Mutations in a minibinder against poly(ADP-ribose) polymerase

The starting design was an 83-residue minibinder that sat against poly(ADP-ribose) polymerase with its first strand paired to the target's C-terminal strand and its first helix lying on the adjacent surface. All structures and outcomes described here were computed, and none was measured.

Target sequence: MEARLGRTNIEETLFHGTDEQTCDKINKFGFNRSFCGKNATAYGNGTYFAVNANYSARPQYAKPNAYGVRHMYLTKVLVGDYIRGNHGMITPPNKPSHPDQQYDCVVDNVNQPGIYVIFHDAQAYPEYLIKFQ

Starting binder sequence: MEFTIEELEKIFRKSPKVARKVVEQMRDYDLITLSKIPNEGENGNIVITLDFKNKKVFSGIKDSEEAQEVFEKIKKEFEEILN

Computed backbone of the complex, before any changes:
């Protein structure tokens, strides 16, 4: 990815808020679109990661358990080349200048991404789990 | 579970940006727990607690003087950022 792009910073450390039951799956299996993208679809049907903790901490993403405890991952994400996502996307679009290549993910704002959406499970690596209220 | 001193240093020294990012973005919460998820071949989790209200860092690691020494270095890094 880095060599293909000819640049650095193909990797970001991003937040992912989730419920307690999903944490057990992420810890065991890593991220997977089938159980990690249930509450966000505005930029496509992938796994959503945020630059800012406040976004991922929202209760609709980081749903409190019976004790009021919320869960959020710090995740190493291979972001690569990206373009703005749209509702209903199931894979990143092809690049106009290289139609045999897809973008690596989609974002909310290309100029200053706040949200990254990943469509391939191998692009996201959970490193830390944060528990908070 | 226990880690050697070298393993603890390796885990937390590889992520100095993690400490800063967590403090900068989570300091409005009173208390958080940060757990390192083990890489392939590692066992167990390292757990620290950040008390932003009292500006203190705690760990569940209690088993050896050597592990305590590494935790104190990690604690110092977080407390320098907190203060």
């Amino acid at each position: 990815m880095e060599a293909r792009l000819g640049r650095t910073n193909i990797e970001e450390t991003l937040f992912h808020g989730t419920d307690e039951q999903t944490c057990d799956k992420i810890n065991k299996f890593g991220f997977n679109r089938s159980f990690c993208g249930k509450n966000a679809t505005a930029y496509g049907n992938g796994t959503y990661f945020a630059v800012n903790a406040n976004y991922s901490a929202r209760p609709q993403y980081a749903k409190p358990n019976a004790y009021g405890v919320r869960h959020m991952y710090l995740t190493k994400v291979l972001v690569g080349d990206y373009i703005r996502g749209n509702h209903g996307m199931i894979t990143p679009p092809n690049k106009p200048s290289h139609p045999d290549q897809q973008y690596d993910c989609v974002v909310d704002n290309v100029n200053q991404p706040g949200i990254y959406v990943i469509f391939h499970d191998a692009q996201a690596y959970p490193e830390y789990l944060i528990k908070f209220q | 579970m226990e880690f050697t001193i070298e393993e603890l240093e390796k885990i937390f020294r590889k992520s100095p940006k993690v400490a800063r990012k967590v403090v900068e973005q989570m300091r409005d919460y009173d208390l958080i727990t940060l757990s390192k998820i083990p890489n392939e071949g590692e066992n167990g989790n390292i757990v620290i607690t950040l008390d932003f209200k009292n500006k203190k860092v705690f760990s569940g690691i209690k088993d050896s003087e050597e592990a305590q020494e590494v935790f104190e270095k990690i604690k110092k890094e977080f407390e320098e950022i907190l203060n």

Binder T33, S35 and I37 formed backbone hydrogen bonds with target K131, L129 and E127, respectively. Binder S15, V18, L34 and K36 surrounded target Y128, while binder M26, Y29 and I32 lay against target F132. Each design below was made by mutating the best binder so far, the baseline, and was compared with it.

Design 1 combined I5→R, T33→K and K36→I. Binder I5 had no stable target contact, T33 paired with target K131, and K36 rested on target Y128. With these mutations introduced, the predicted verdict was improvement, and this design became the baseline. The strand pairing slid by two residues, joining binder K33 to target Q133 and binder I37 to target L129. Binder I36 met target Y128 and I130, while R5 stayed off the interface. Isoleucine plausibly suited that nonpolar patch better than lysine, although the gain could not be assigned to one mutation.

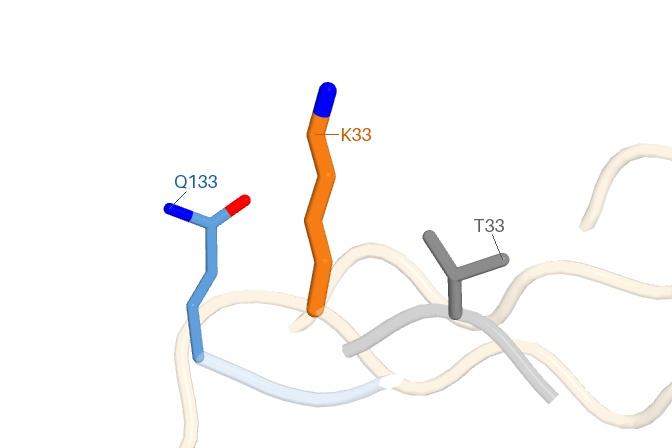
T33→K beside target Q133, with the old binder laid onto the new pose, the old side chain gray, the new one orange and the target blue. In every panel, a dashed line is a polar contact in that particular model; a bond that most other predictions lack is treated as absent in the text.

Design 2 paired Q25→L with L34→D. Binder Q25 touched target N52 and hydrogen-bonded to the A53 backbone, while binder L34 grazed target I130, K131 and F132. The variant was computed to be severely detrimental, and it could not be placed reliably on the target. A lost hydrogen bond or a charge near nonpolar residues could have been responsible.

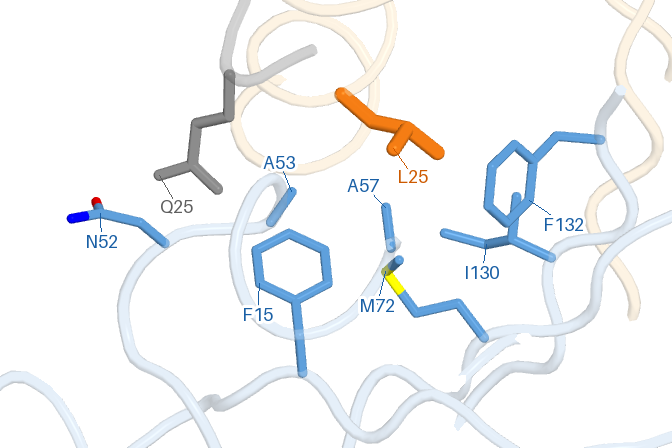
Q25→L among target residues including F15, N52 and A53.

Design 3 carried L34→I and V57→F. Binder L34 only skimmed the target strand, and V57, in the binder's third strand, had no lasting target contact. Following these mutations, predicted binding was sharply reduced. The pose moved, with binder I34 settling on target Y128 and I130 and the helix giving up contacts through V18 and V22. Either the new packing or a bulky F57 disturbing the binder's fold may have been the cause.

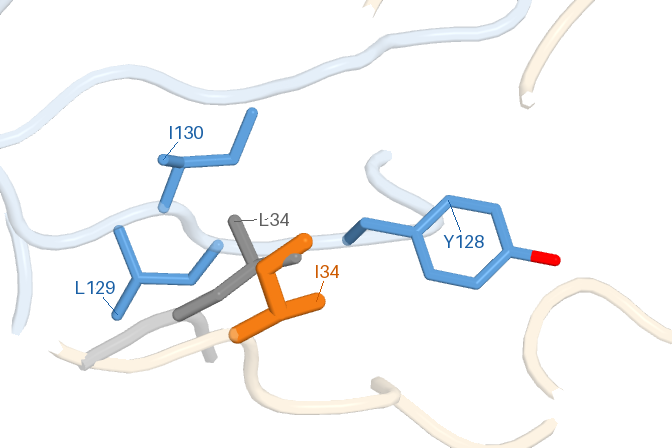
L34→I near target Y128, L129 and I130, with the old binder superposed on the new pose.

Design 4 made V18→I at a helix position touching target L74 and Y128. The variant was predicted to bind about as well as the baseline and was not kept. Binder I18 had the same partners, suggesting room for the extra methyl group, although binder I36 lost target I130.

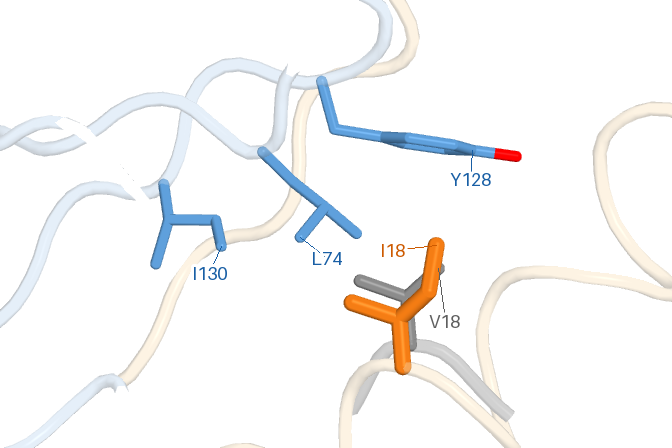
V18→I beside target L74, Y128 and I130.

Design 5 combined K14→Y, S15→W and Y29→W. Binder K14 and S15 brushed target Y128, while binder Y29 lay on target N54 and A57 and hydrogen-bonded to the N54 backbone. Modelled binding under these mutations was impaired. Binder Y14 remained peripheral, W15 leaned on target Y128, and binder W29 moved to target R70, F132 and Q133. Losing the tyrosine's hydrogen bond may have contributed, as may the added bulk.

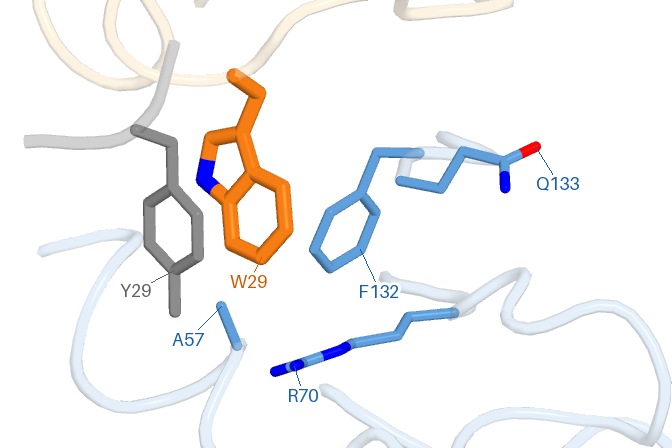
Y29→W with target A57, R70, F132 and Q133, the old binder overlaid on the new pose.

Design 6 made L31→V in the binder loop, where leucine rested on target F132. With valine introduced, the expected result was impairment. Binder V31 scarcely reached that ring, and the pose shifted, separating binder V18 from target L74. The shorter side chain probably lacked the necessary reach.

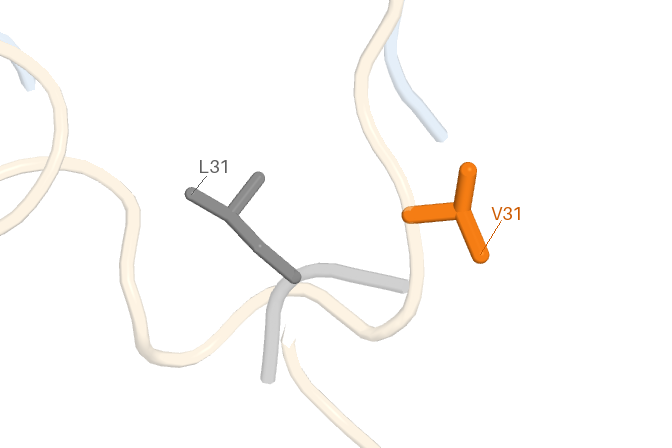
L31→V, with the old binder superposed on the new pose.

Design 7 carried K33→Q, L34→R and I37→T. Binder K33 paired with target Q133, binder L34 made only glancing contact, and binder I37 paired with target L129 while touching L129 and K131. The computed verdict was strongly detrimental, and no dependable pose emerged. Polar replacements for two hydrophobic residues may have destabilized the strand, but their effects were not separated.

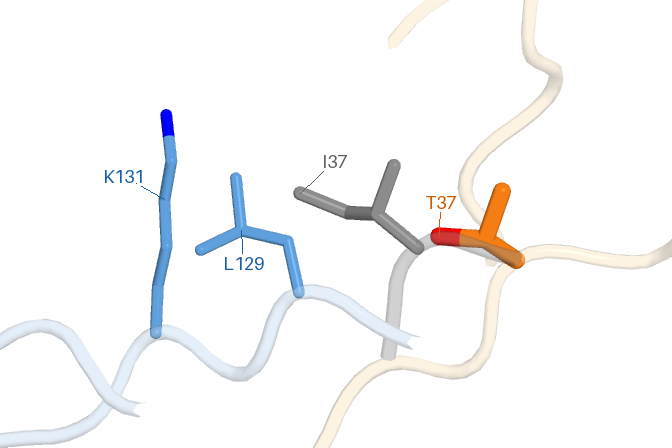
I37→T near target L129 and K131, with the variant laid onto the baseline pose.

Design 8 made N39→H in the loop after the strand, where asparagine hydrogen-bonded to the backbones of target P126 and E127. Following the mutation, predicted binding was essentially unaltered, and the baseline stood. Histidine lost the bond to target P126 but lay against Y125, P126 and E127 and kept the main-chain pairing, so added packing may have offset the loss.

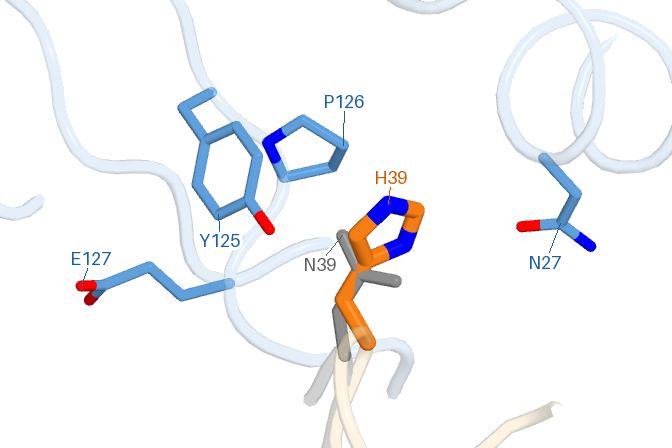
N39→H with target N27, Y125, P126 and E127.

Design 9 made Q25→D where the binder helix met target N52 and A53. The variant was expected to bind about equally well and was not adopted. Aspartate retained both contacts and the hydrogen bond to the target A53 backbone, suggesting that a shorter polar residue sufficed.

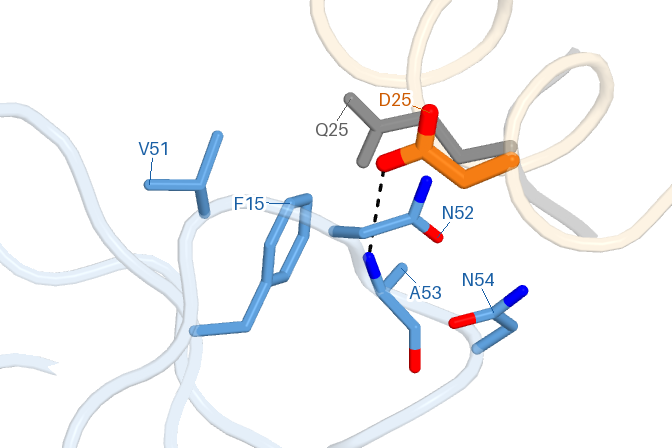
Q25→D beside target F15 and V51 through N54.

Design 10 paired Y29→F with L31→I. Binder Y29 contacted target N54 and A57, and binder L31 contacted target F132. Computed binding under these mutations was preserved, leaving the baseline unchanged. Binder F29 lost the hydrogen bond but kept its packing and added target R70, while binder I31 lightly touched target F132 and Q133. The ring therefore seemed more important than its hydroxyl.

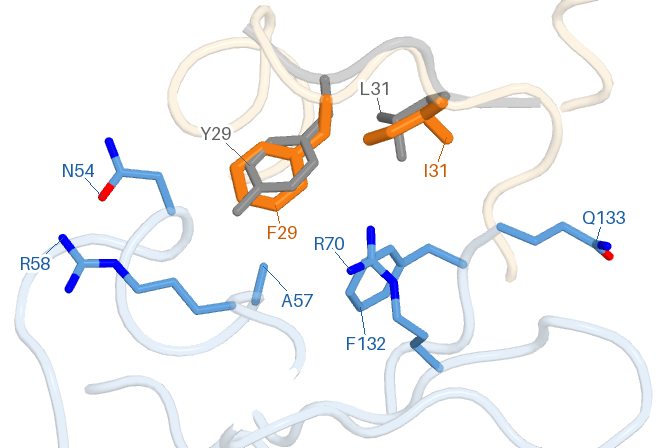
Y29→F and L31→I among target residues including N54, A57, R70 and F132.

Design 11 combined V18→I with E40→L. Binder V18 lay on target L74 and Y128, whereas binder E40 had no persistent target partner. With both introduced, the prediction was improvement, and this design became the baseline. Binder I18 kept those contacts and L40 made no stable ones, but the pose shifted, letting binder S15 hydrogen-bond to target Y128 and binder V22 reach target I130. Since V18→I alone had been neutral, E40→L or the combination was the likely source, by a mechanism the contacts did not reveal.

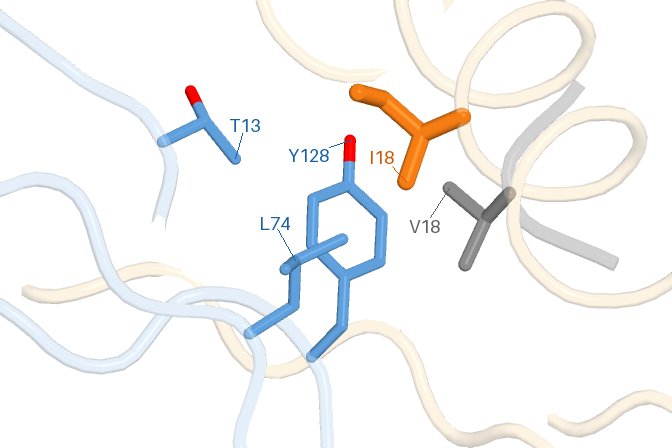
V18→I with target T13, L74 and Y128.

Design 12 made S15→M, replacing the serine that now touched and hydrogen-bonded to target Y128. The mutation was computed to be beneficial and was carried into the baseline. Methionine only grazed that tyrosine, but the helix resettled, with binder V22, Q25 and M26 regaining target F15, N52 and A57, respectively. The benefit may have come from this seating or from methionine's greater helix propensity.

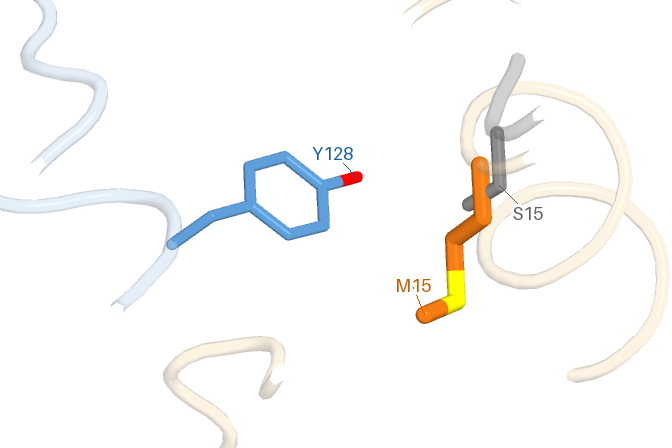
S15→M beside target Y128, with the old binder overlaid on the new pose.

Design 13 made P38→E at the end of the binder strand, where proline lay against target Y128. Following the mutation, modelled binding was reduced. Glutamate found no stable partner on the target, and the pose shifted. Proline probably supplied a nonpolar surface and a backbone restraint that a flexible, charged residue could not.

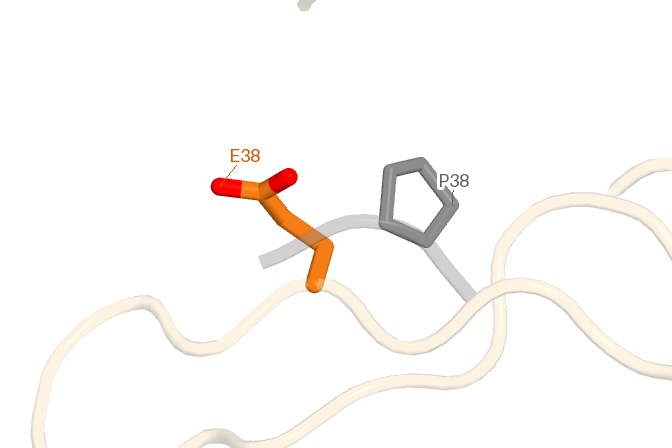
P38→E, with the old binder superposed on the new pose.

Design 14 combined I32→T, N39→I and I61→A. Binder I32 paired with and touched target Q133, binder N39 hydrogen-bonded to target Y125, P126 and E127, and binder I61 lay off the interface. The variant was predicted to bind far worse. Binder T32 lost hold of the target, while I39 kept its backbone pairing and spread over target Y73 and P126 through L129. A loosened strand end or a weakened binder core could have explained the decline.

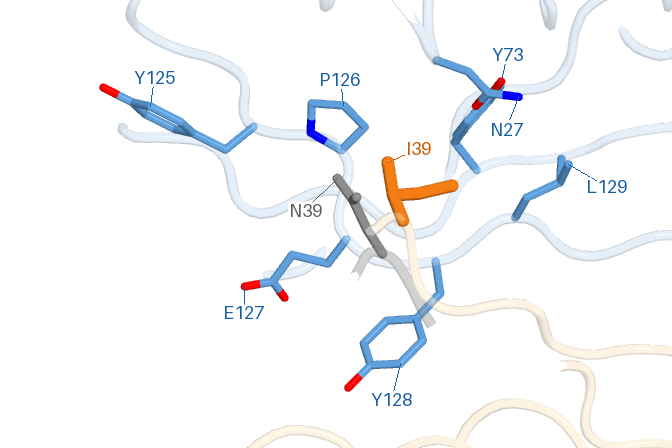
N39→I among target N27, Y73 and Y125 through L129.

Design 15 made K33→A at a binder position whose backbone paired with target Q133. Predicted binding under this mutation was impaired. The pose shifted and binder A33 paired with target K131, as the starting threonine had. This suggested that lysine helped set the strand register, although no side-chain contact showed how.

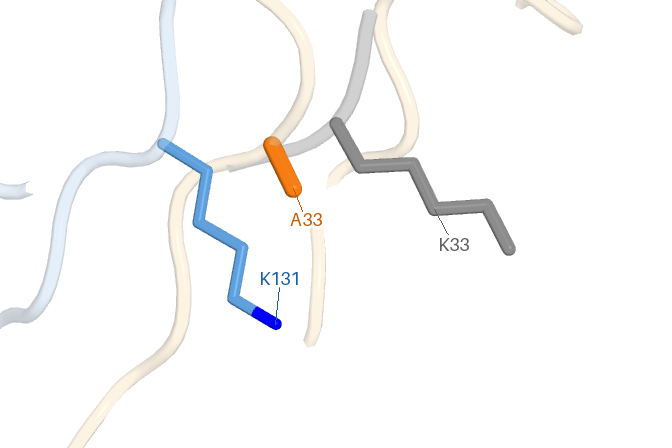
K33→A beside target K131, with the old binder overlaid on the new pose.

Design 16 made N39→L, replacing the asparagine bonded to target Y125, P126 and E127. With leucine introduced, the predicted verdict was no appreciable change, and the baseline was retained. Leucine kept the backbone bond to target E127 and touched target Y73 and P126 through Y128, apparently trading polar bonds for packing.

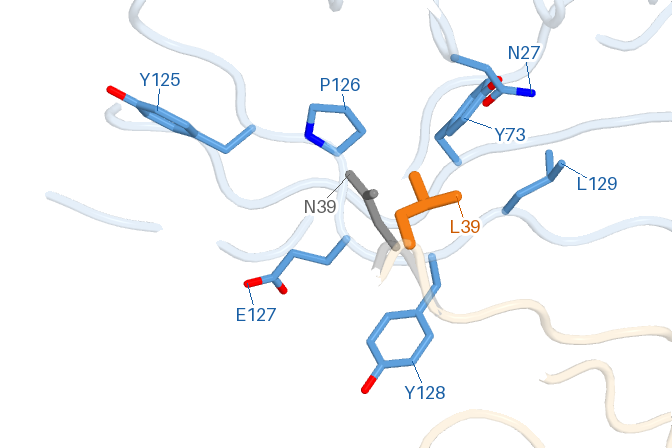
N39→L with target N27, Y73 and Y125 through L129.

The best design overall was design 12, which carried I5→R, S15→M, V18→I, T33→K, K36→I and E40→L. It was predicted to bind far better than the starting design, with a confidently modelled interface.

Final binder sequence: MEFTREELEKIFRKMPKIARKVVEQMRDYDLIKLSIIPNLGENGNIVITLDFKNKKVFSGIKDSEEAQEVFEKIKKEFEEILN

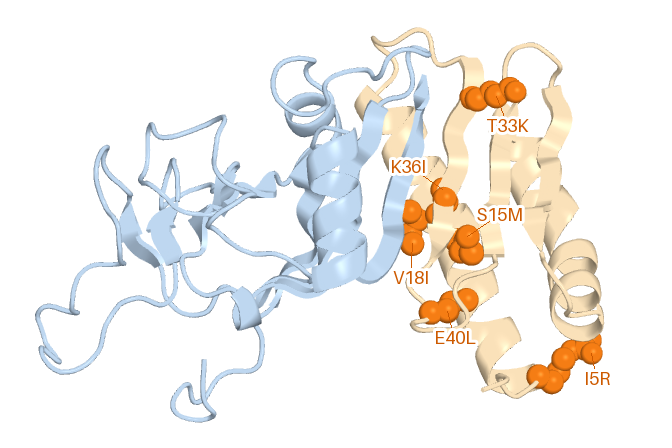
The final complex, with the target pale blue, the binder pale orange and the side chains that differ from the start as orange spheres.

The predictions favored a binder strand paired through its backbone from positions 32 and 33 at target Q133, through 35 at target K131 and 37 at target L129, to 39 at target E127. Lysine was preferred at binder position 33, alongside nonpolar I32 and I37, whereas position 39 accepted asparagine, histidine or leucine. Nonpolar side chains covered the target's aromatic residues: binder I18, I36 and P38 on Y128, binder V22 on F15, and binder M26 and L31 on F132. Near target N52 through A57, glutamine or aspartate served at binder position 25, and tyrosine or phenylalanine at 29. Binder M15, and L40 together with I18, appeared to help indirectly.

The predictions disfavored valine at binder position 31, alanine at 33 and glutamate at 38, as well as the combined enlargement of 14, 15 and 29. Every design that replaced binder L34, put threonine at 32 or 37, or altered the third strand fared far worse, although each of those mutations was tested only alongside others.